Sequence changes in a minibinder against RNA 2',3'-cyclic phosphodiesterase

The target is RNA 2',3'-cyclic phosphodiesterase.

Target sequence: MSGRPLPAGGEGDGEQPVGRLRAFVAVPVPPARALASFLAAAREAMPGFRWVEPQKLHVTLRFLGYLEQTMVARLVTELSRIRAEPFELGVSGLGKFGGSGLARVVWLGVGRGAQPLIELAAQVEDACRLAGLPPSDRQFRAHLTLARARDRRGAQLPELPPVPAVEPWPVREVVLFQSRPGASGANYVPVFSLPLGVAQPRTSQRASTAPAKA

Starting binder sequence: MSKSAKKALKVARELFPDYEIESIEVKVIDENVGGEDQIYYYLRLRNKDGDILQVFINLNGELVFVKRE

Predicted starting complex, target first:
């Protein structure tokens, strides 16, 4: 699977089946001003690519495709059992996927936080398995998609300016997103939010309120 | 209790059978554009381990959003 673009989660998908959600699990990336400015400049300079809107930035942990509501609820139940600590996430260098001298996807690598992100993706994959979903047919690759070529064959990617300095930021949640078609491309609607670092309840408080009988 | 509230309770039990419903509230969110209010049932669910889900179900009984506390 190396070198192939990961699915972006629903952009460009035409029709959604009734009663099913096109879904993916991701960590949202807040739009740092420097990164938003980079994307705006790239959008003006390189119109052969569709550059991600800053508020839609995310790192996909698992693409799910279309799920029925009952499967969504089972997955939510299993995701809710994940316990992981918050960690800092930092971007690394630019990369591209494509062939024949063209780029189809432009992305940023992950430097700081790559290892805990990989571990989190493995926990998400386990939650999917426990919910009854088939295993992913791709190895997880930590990356942040910045753009996709408008032409399916790709587009020329000129020499890009250096990646802007972006301060690392905390990953404090994992989100199950629904991808819905919209007038300006796909909209990502949260369906489930899993906060990281939530301490487990202490057992003594619950024991003192145990029901007398039933 | 309205028919839609009973449906929200039934749906929550069907979707999250390992949880007990602690509470249900009506939430109304005004739309800034379009003028249509959105009505949701907000349910608080707890399992045997004490884990809590905040569950939002619309009037049609569709799951809208869930958050773990």
């Amino acid at each position: 699977m190396s070198g192939r673009p990961l699915p972006a989660g629903g952009e460009g998908d035409g029709e959604q089946p009734v009663g099913r959600l096109r879904a993916f699990v991701a960590v949202p990336v807040p739009p740092a001003r420097a990164l938003a400015s980079f994307l705006a400049a790239a959008r003006e300079a390189m119109p052969g690519f569709r550059w991600v809107e800053p508020q839609k930035l995310h790192v996909t942990l698992r693409f799910l495709g279309y799920l029925e509501q009952t499967m969504v609820a089972r997955l939510v139940t299993e995701l809710s059992r994940i316990r992981a600590e918050p960690f800092e996430l930092g971007v690394s260098g630019l990369g591209k996927f494509g062939g024949s001298g063209l780029a189809r996807v432009v992305w940023l690598g992950v430097g700081r936080g790559a290892q805990p992100l990989i571990e989190l993706a493995a926990q998400v994959e386990d939650a999917c398995r426990l919910a009854g979903l088939p295993p992913s047919d791709r190895q997880f690759r930590a990356h942040l998609t910045l753009a996709r070529a408008r032409d399916r064959r790709g587009a020329q990617l000129p020499e890009l300016p250096p990646v802007p300095a972006v301060e690392p930021w905390p990953v404090r949640e994992v989100v199950l997103f629904q991808s819905r078609p919209g007038a300006s491309g796909a909209n990502y609607v949260p369906v489930f939010s899993l906060p990281l670092g939530v301490a487990q309840p202490r057992t003594s408080q619950r024991a003192s309120t145990a029901p007398a009988k039933a | 209790m309205s028919k839609s509230a009973k449906k929200a309770l039934k749906v929550a039990r069907e979707l999250f059978p390992d949880y007990e419903i602690e509470s249900i509230e009506v939430k109304v969110i005004d739309e800034n554009v379009g003028g249509e209010d959105q009505i949701y049932y907000y349910l608080r669910l707890r399992n045997k381990d004490g884990d809590i889900l905040q569950v939002f179900i619309n009037l049609n009984g569709e799951l809208v959003f869930v958050k773990r506390e």

All structures and binding changes here are computer predictions, not lab measurements.

1. The first mutant is D49->A + G50->E + V66->P. Binder D49 and G50 only graze target P201, while V66, on the binder's fourth strand, rests against target V76 and F192 and forms backbone hydrogen bonds with V191 and S193. The predicted effect is that binding gets much weaker, so the starting binder remains the parent sequence. No reliable bound structure emerges. Proline lacks the backbone NH used in strand pairing, which makes V66->P the main suspect, though it is not tested alone.

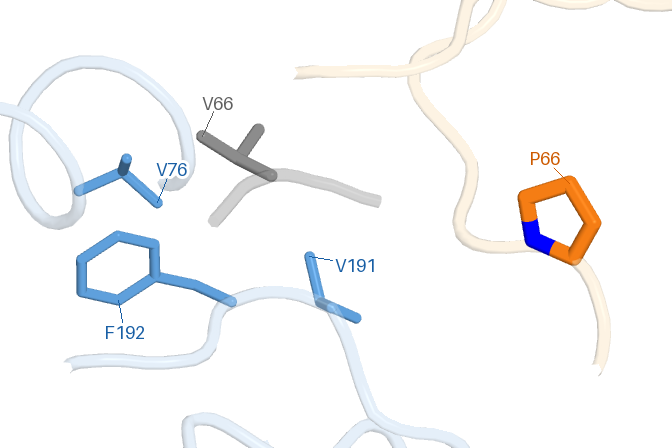
V66->P overlaid on the parent's pose near target V76, V191 and F192, with the old side chain gray, the new one orange and target residues blue. Throughout, dashed lines are the polar contacts of just the one model drawn; some don't hold up in repeat predictions, and the text doesn't count them.

2. In V28->P + F65->Y, binder V28 is a loop residue with no lasting target contact, and F65, on the fourth strand, lies across target P190, V191, F192 and S193. The pair appears beneficial to predicted binding, and this mutant becomes the parent sequence. Y65 keeps that packing and adds a hydrogen bond to target S193, while P28 stays off the interface. Keeping the ring while adding a hydroxyl is a plausible reason, although proline may also help by stiffening its loop.

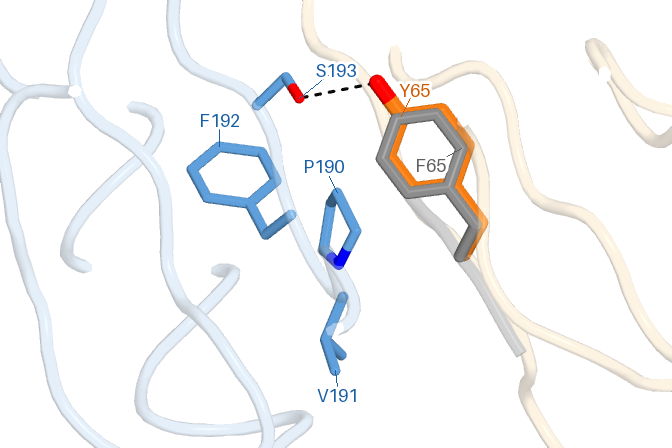
F65->Y beside target P190, V191, F192 and S193.

3. G34->P + Q54->R changes a binder loop glycine that brushes target V189 and a third-strand glutamine with no regular target partner. This form is predicted to grip the target less tightly and is dropped. Neither new residue holds a contact with the target, so the interface offers little explanation beyond the loss of that faint touch.

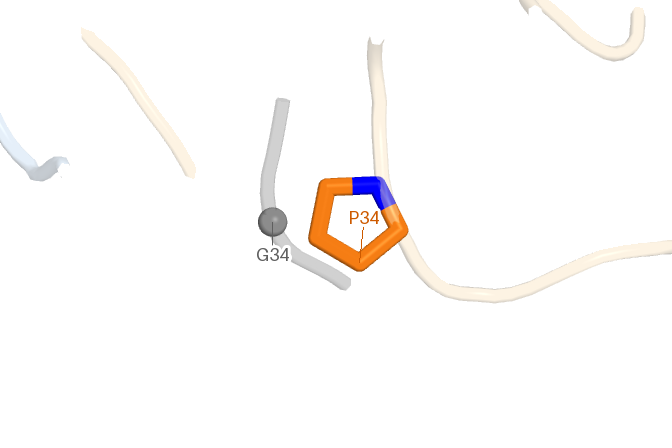
G34->P, with the old binder overlaid on the new pose and no target residue near enough to draw.

4. Next is F16->V + D18->S + L53->K. In a binder loop, F16 sits against target helix residues A73 and V76, and D18 is in marginal contact with target R81. Binder L53, on the third strand, skims target S80 and F192. Binding is expected to get much weaker, and the parent sequence stays. The mutant cannot be placed with confidence. Shrinking the ring and putting a charge near target F192 could each spoil hydrophobic packing.

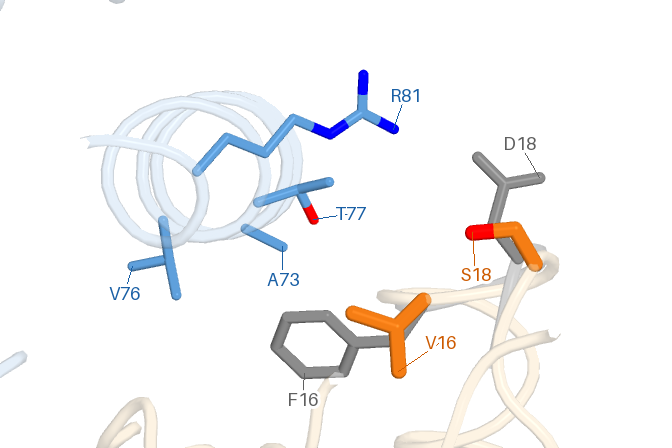
F16->V and D18->S overlaid on the parent's pose, with target A73, V76, T77 and R81.

5. With L15->M + V64->A, the binder's helix loses a leucine that lies against target T70 and A73, and its fourth strand loses a valine that just reaches target P190 and V191. These changes appear highly detrimental to modelled binding and are not kept. M15 retains only target A73, while A64 makes the same light contacts as valine. Methionine may fit the target helix less well than branched leucine, or alanine may support the strand poorly.

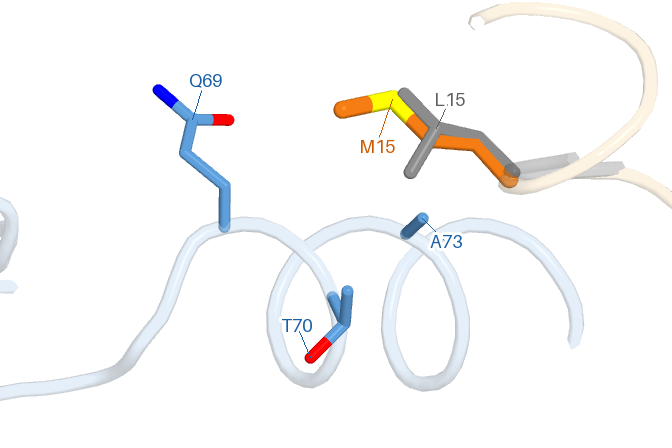
L15->M next to target Q69, T70 and A73.

6. L15->K + L63->P + Y65->F involves three binder contacts: L15 with target T70 and A73, loop residue L63 with target Q69, and Y65 with target P190 through S193. This form is predicted to hold the target far less tightly and is discarded. The binder adopts a different pose, with K15 off the target, P63 grazing target V18 and G19, and F65 against target E15, Q16, P17, R180 and P181. Phenylalanine suits the original pose in the starting binder, so replacing the leucines is the likelier cause.

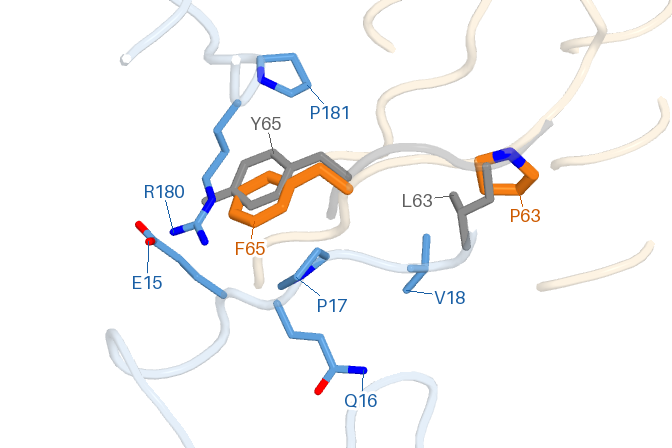
Y65->F and L63->P with target E15, Q16, P17, V18, R180 and P181, the old binder overlaid on the new pose.

7. L15->Y + Y65->E + V66->I alters the binder leucine facing target T70 and A73, plus the two strand residues that together cover target V76 and P190 through S193. Binding is predicted to get much weaker, so the parent sequence stands. There is no trustworthy complex to inspect. Glutamate probably cannot replace the broad face of an aromatic ring, and the larger side chains at binder positions 15 and 66 may add crowding.

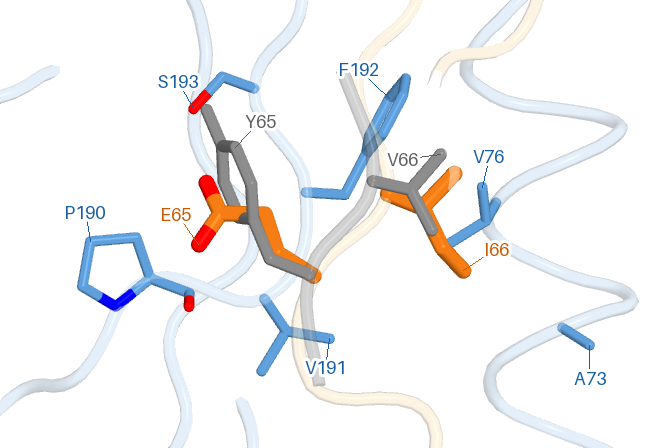
Y65->E and V66->I overlaid on the parent's pose, with target A73, V76 and P190 through S193.

8. In L15->P + G61->N + R68->I, binder L15 meets target T70 and A73, and loop residue G61 brushes target Q69. Binder R68, on the fourth strand, hydrogen bonds to the backbone of target S80, I82 and P195, leans on S80, F192 and L194, and pairs its own backbone with S193. The combination appears very damaging to predicted binding and is rejected. No dependable pose results. Proline may disrupt the binder's helix, and isoleucine cannot reproduce arginine's side-chain hydrogen bonds.

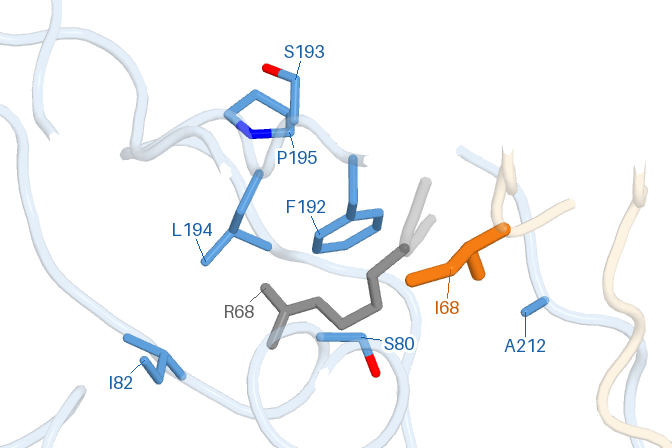
R68->I among target S80, I82, F192, S193, L194 and P195.

9. D18->E + V33->I + I39->K changes three binder loop residues. D18 only just reaches target R81, V33 grazes target P190, and I39 has no consistent contact. This form is predicted to grip the target more tightly and becomes the parent sequence. E18 makes a salt bridge with target R81, while I33 and K39 have no settled partners. Glutamate's extra methylene probably brings the charge within easier reach of the arginine, though the other two changes may contribute.

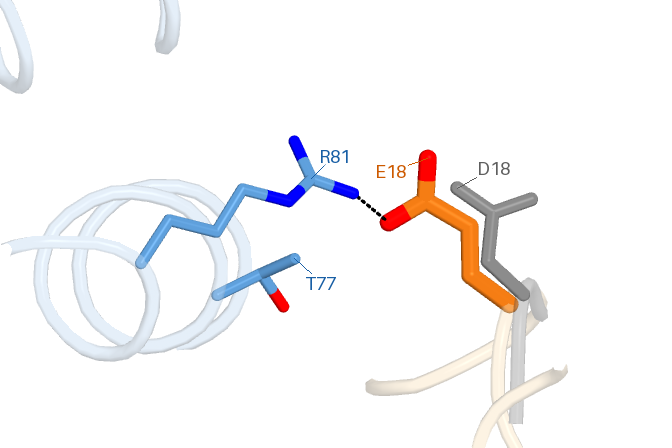
D18->E beside target T77 and R81.

10. G34->P + Q54->R is now applied to the new parent sequence, in which neither binder residue keeps a target contact. Binding is expected to get weaker, and the pair is left out. P34 settles against target V189 and P190 and R54 stays unengaged, but binder Y19 loses its hydrogen bond to target S80. The packing gained at one site may not repay the bond lost at another.

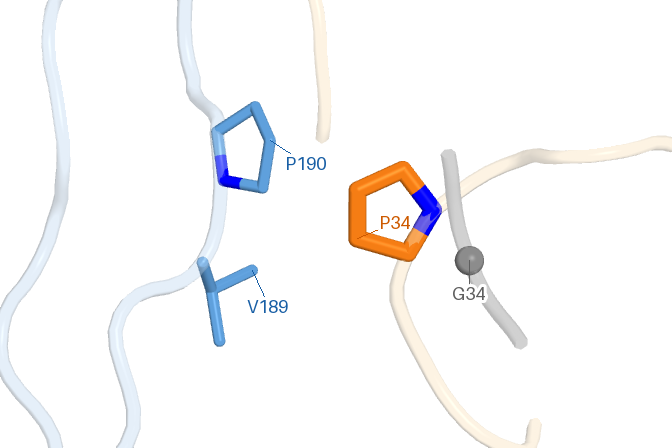
G34->P near target V189 and P190, the old binder overlaid on the new pose.

11. V26->I + G34->P + Q54->R combines that pair with a change in the binder's first strand. None of the three original residues steadily touches the target. The set appears detrimental to computed binding, so the parent sequence is unchanged. P34 again lies against target V189 and P190, while I26 and R54 remain outside the interface. These contacts do not explain the decline.

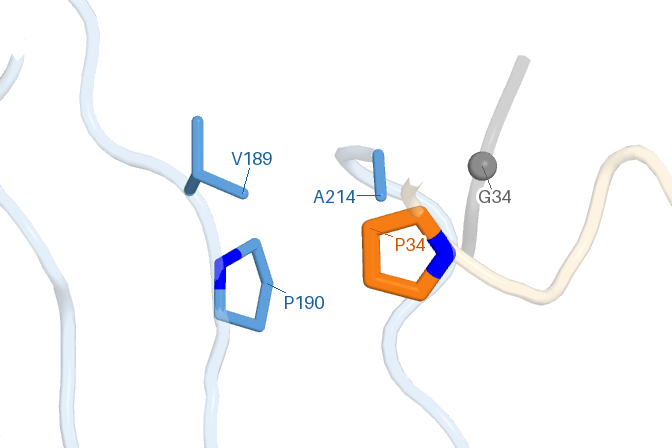
G34->P with target V189, P190 and A214, the old binder overlaid on the new pose.

12. F16->V + D49->T + Y65->H replaces the binder rings that face target A73 and V76 (F16) and target P190 through S193 (Y65), along with a loop aspartate that is now clear of the target. This form is modelled as gripping far less tightly and is set aside. Its position on the target is uncertain. Both ring replacements offer less hydrophobic surface, a likely cause. F16->V also features in mutant 4, but neither case isolates it.

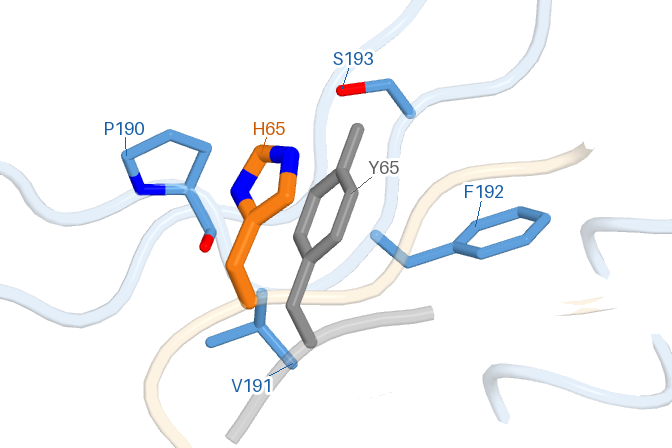
Y65->H beside target P190, V191, F192 and S193.

13. V66->I + K67->E changes neighbours on the binder's fourth strand. V66 nestles against target V76 and F192 and pairs with the backbone of V191 and S193, while K67 lightly touches target F192 and S193. The expected effect is that binding gets much weaker, and neither change is kept. I66 preserves valine's contacts and adds packing with target V191, and E67 stays peripheral, but binder Y65 loses its hydrogen bond to target S193. That seems little for so large a drop, so extra bulk or the reversed charge may cost more than the contacts reveal.

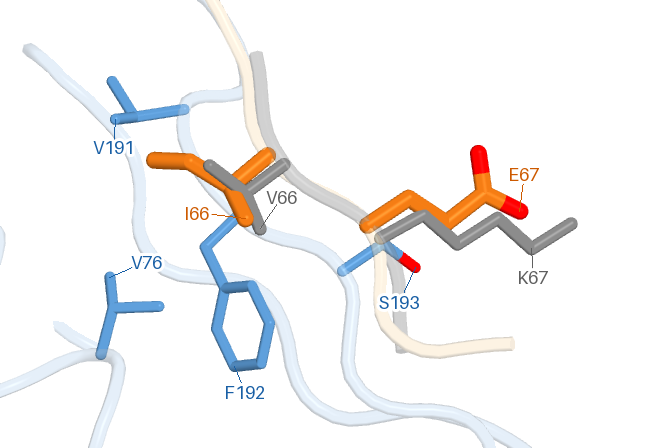
V66->I and K67->E with target V76, V191, F192 and S193.

14. Y65->T + V66->W + R68->V swaps the binder's main strand contacts, which together run along target P190 through P195 and reach V76, S80 and I82. It appears severely detrimental to predicted binding, and the parent sequence is retained. No convincing bound arrangement is found. Threonine removes the ring, valine removes arginine's reach, and tryptophan is probably too big for the space at position 66. Any of these could be responsible.

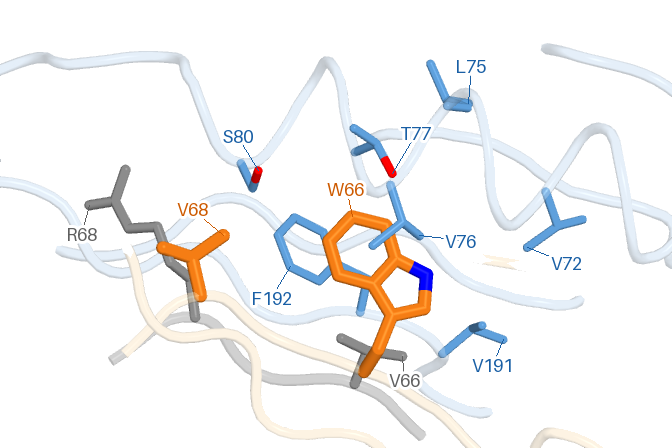
R68->V and V66->W overlaid on the parent's pose, with target residues including V72, V76, S80 and F192.

15. In R46->W + Y65->E, binder R46, on the second strand, has no stable target contact, whereas Y65 covers target P190 through S193 and hydrogen bonds to S193. This form is expected to hold on far less tightly and is dropped. W46 finds no partner, E65 packs only against target V191, and the pose shifts. Binder V66 and R68 both lose their backbone bonds to target S193, and R68 also loses its bond to target I82. This suggests that the ring helps seat the whole strand, although an indirect effect of W46 is possible.

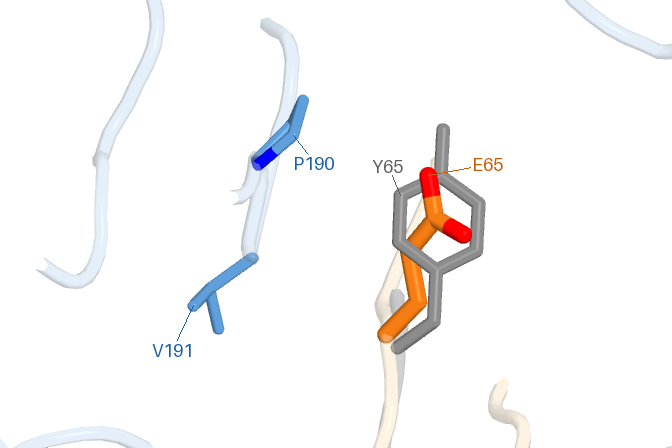
Y65->E near target P190 and V191, the old binder overlaid on the new pose.

16. D49->S + D51->N neutralizes two binder aspartates. D49 has no persistent contact, while D51, on the third strand, forms a salt bridge with target R83. Binding is predicted to get weaker, so both aspartates stay. S49 remains off the target, and N51 makes a hydrogen bond to target R83 in place of the salt bridge. A negative charge probably matters here, especially as binder R68 puts another positive charge close to that arginine.

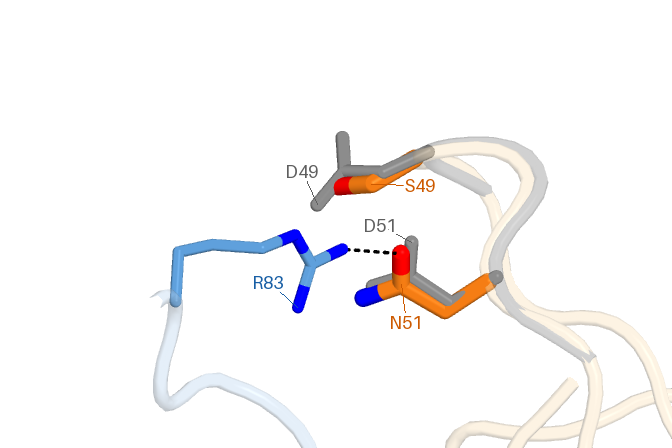
D51->N and D49->S with target R83, the old binder overlaid on the new pose.

17. K48->R + L53->S + E62->S changes a binder loop lysine that is free of the target, the strand leucine skimming target S80 and F192, and a loop glutamate brushing target Q69. It appears strongly detrimental to modelled binding and is not carried forward. R48 and S53 make no lasting contact, S62 still brushes target Q69, and binder I33 gains packing against target P190. These small differences hardly account for the result. L53 may support the binder's own core, which would also fit mutant 4.

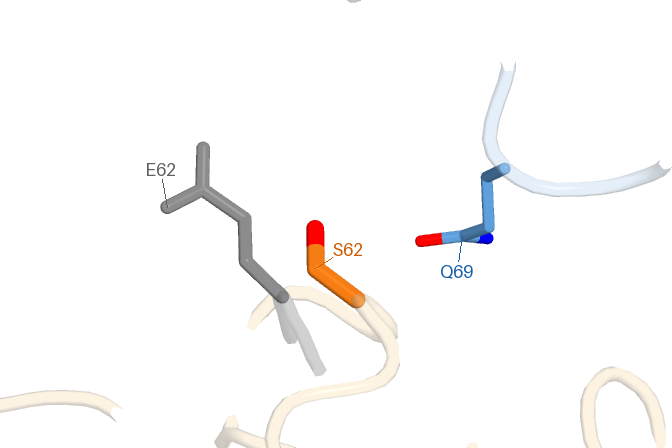
E62->S beside target Q69.

18. G34->P + Y41->H + Q54->R joins the earlier pair to a change in the binder's second strand. None of the three old residues has a regular target contact. This form is predicted to grip the target more tightly, and all three changes are kept. P34 lightly touches target Y188, V189 and P190, while H41 and R54 stay off the interface. Elsewhere, binder I33 gains packing with target P190, binder E36 a salt bridge with target R180, and binder K67 packing with target S193. Only Y41->H separates this from mutant 10, so it makes the difference in this background, perhaps by letting the nearby loop settle differently.

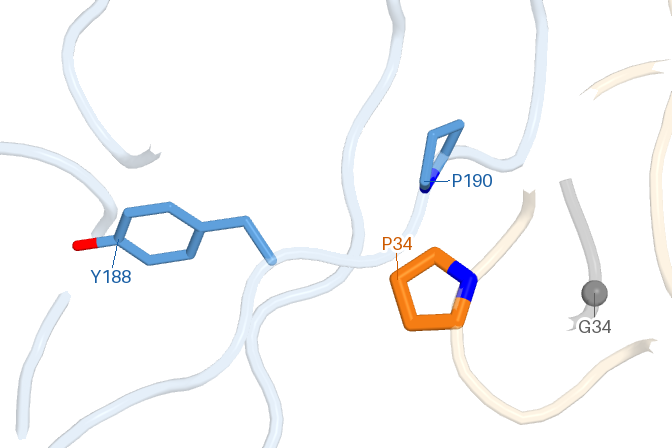
G34->P near target Y188 and P190, the old binder overlaid on the new pose.

The best design overall is mutant 18, which is predicted to bind far better than the starting binder. It carries D18->E + V28->P + V33->I + G34->P + I39->K + Y41->H + Q54->R + F65->Y.

Final binder sequence: MSKSAKKALKVARELFPEYEIESIEVKPIDENIPGEDQKYHYLRLRNKDGDILRVFINLNGELVYVKRE

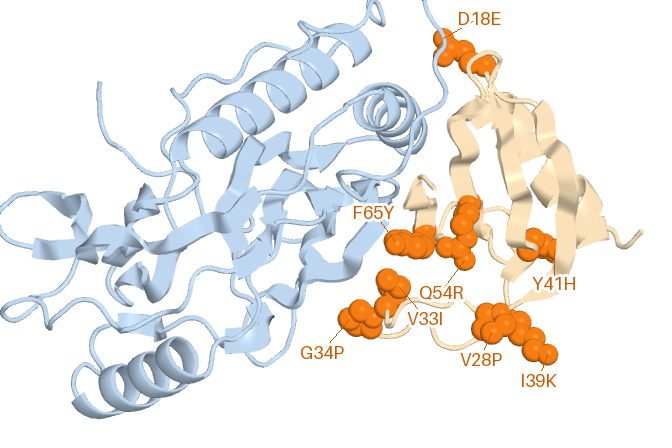
The whole final complex, with the target pale blue, the binder pale orange and side chains that differ from the start as orange spheres.

For this target, the predictions favor a binder strand that pairs with the backbone of target V191 and S193. On that strand, they favor an aromatic ring at 65, preferably tyrosine for its added hydrogen bond, a compact valine at 66 against target V76 and F192, and an arginine at 68 to reach the backbone of target S80, I82 and P195. Hydrophobic binder residues L15, F16 and L63 cover the target helix from Q69 to V76, and binder Y19 hydrogen bonds to target S80.

Around this core, the favored designs match acidic side chains to the target's arginines: binder E18 with R81, binder D51 with R83, and binder E36 with R180. The binder's P34 and R54 are favored only in company with H41, so those three are best treated as a set.

The predictions disfavor mutants that put proline at binder positions 15, 63 or 66, shrink the rings at 16 or 65, enlarge V66, replace L15 or R68, make L53 polar, or neutralize D51. Each of those changes comes bundled with others, so the individual cautions are inferences.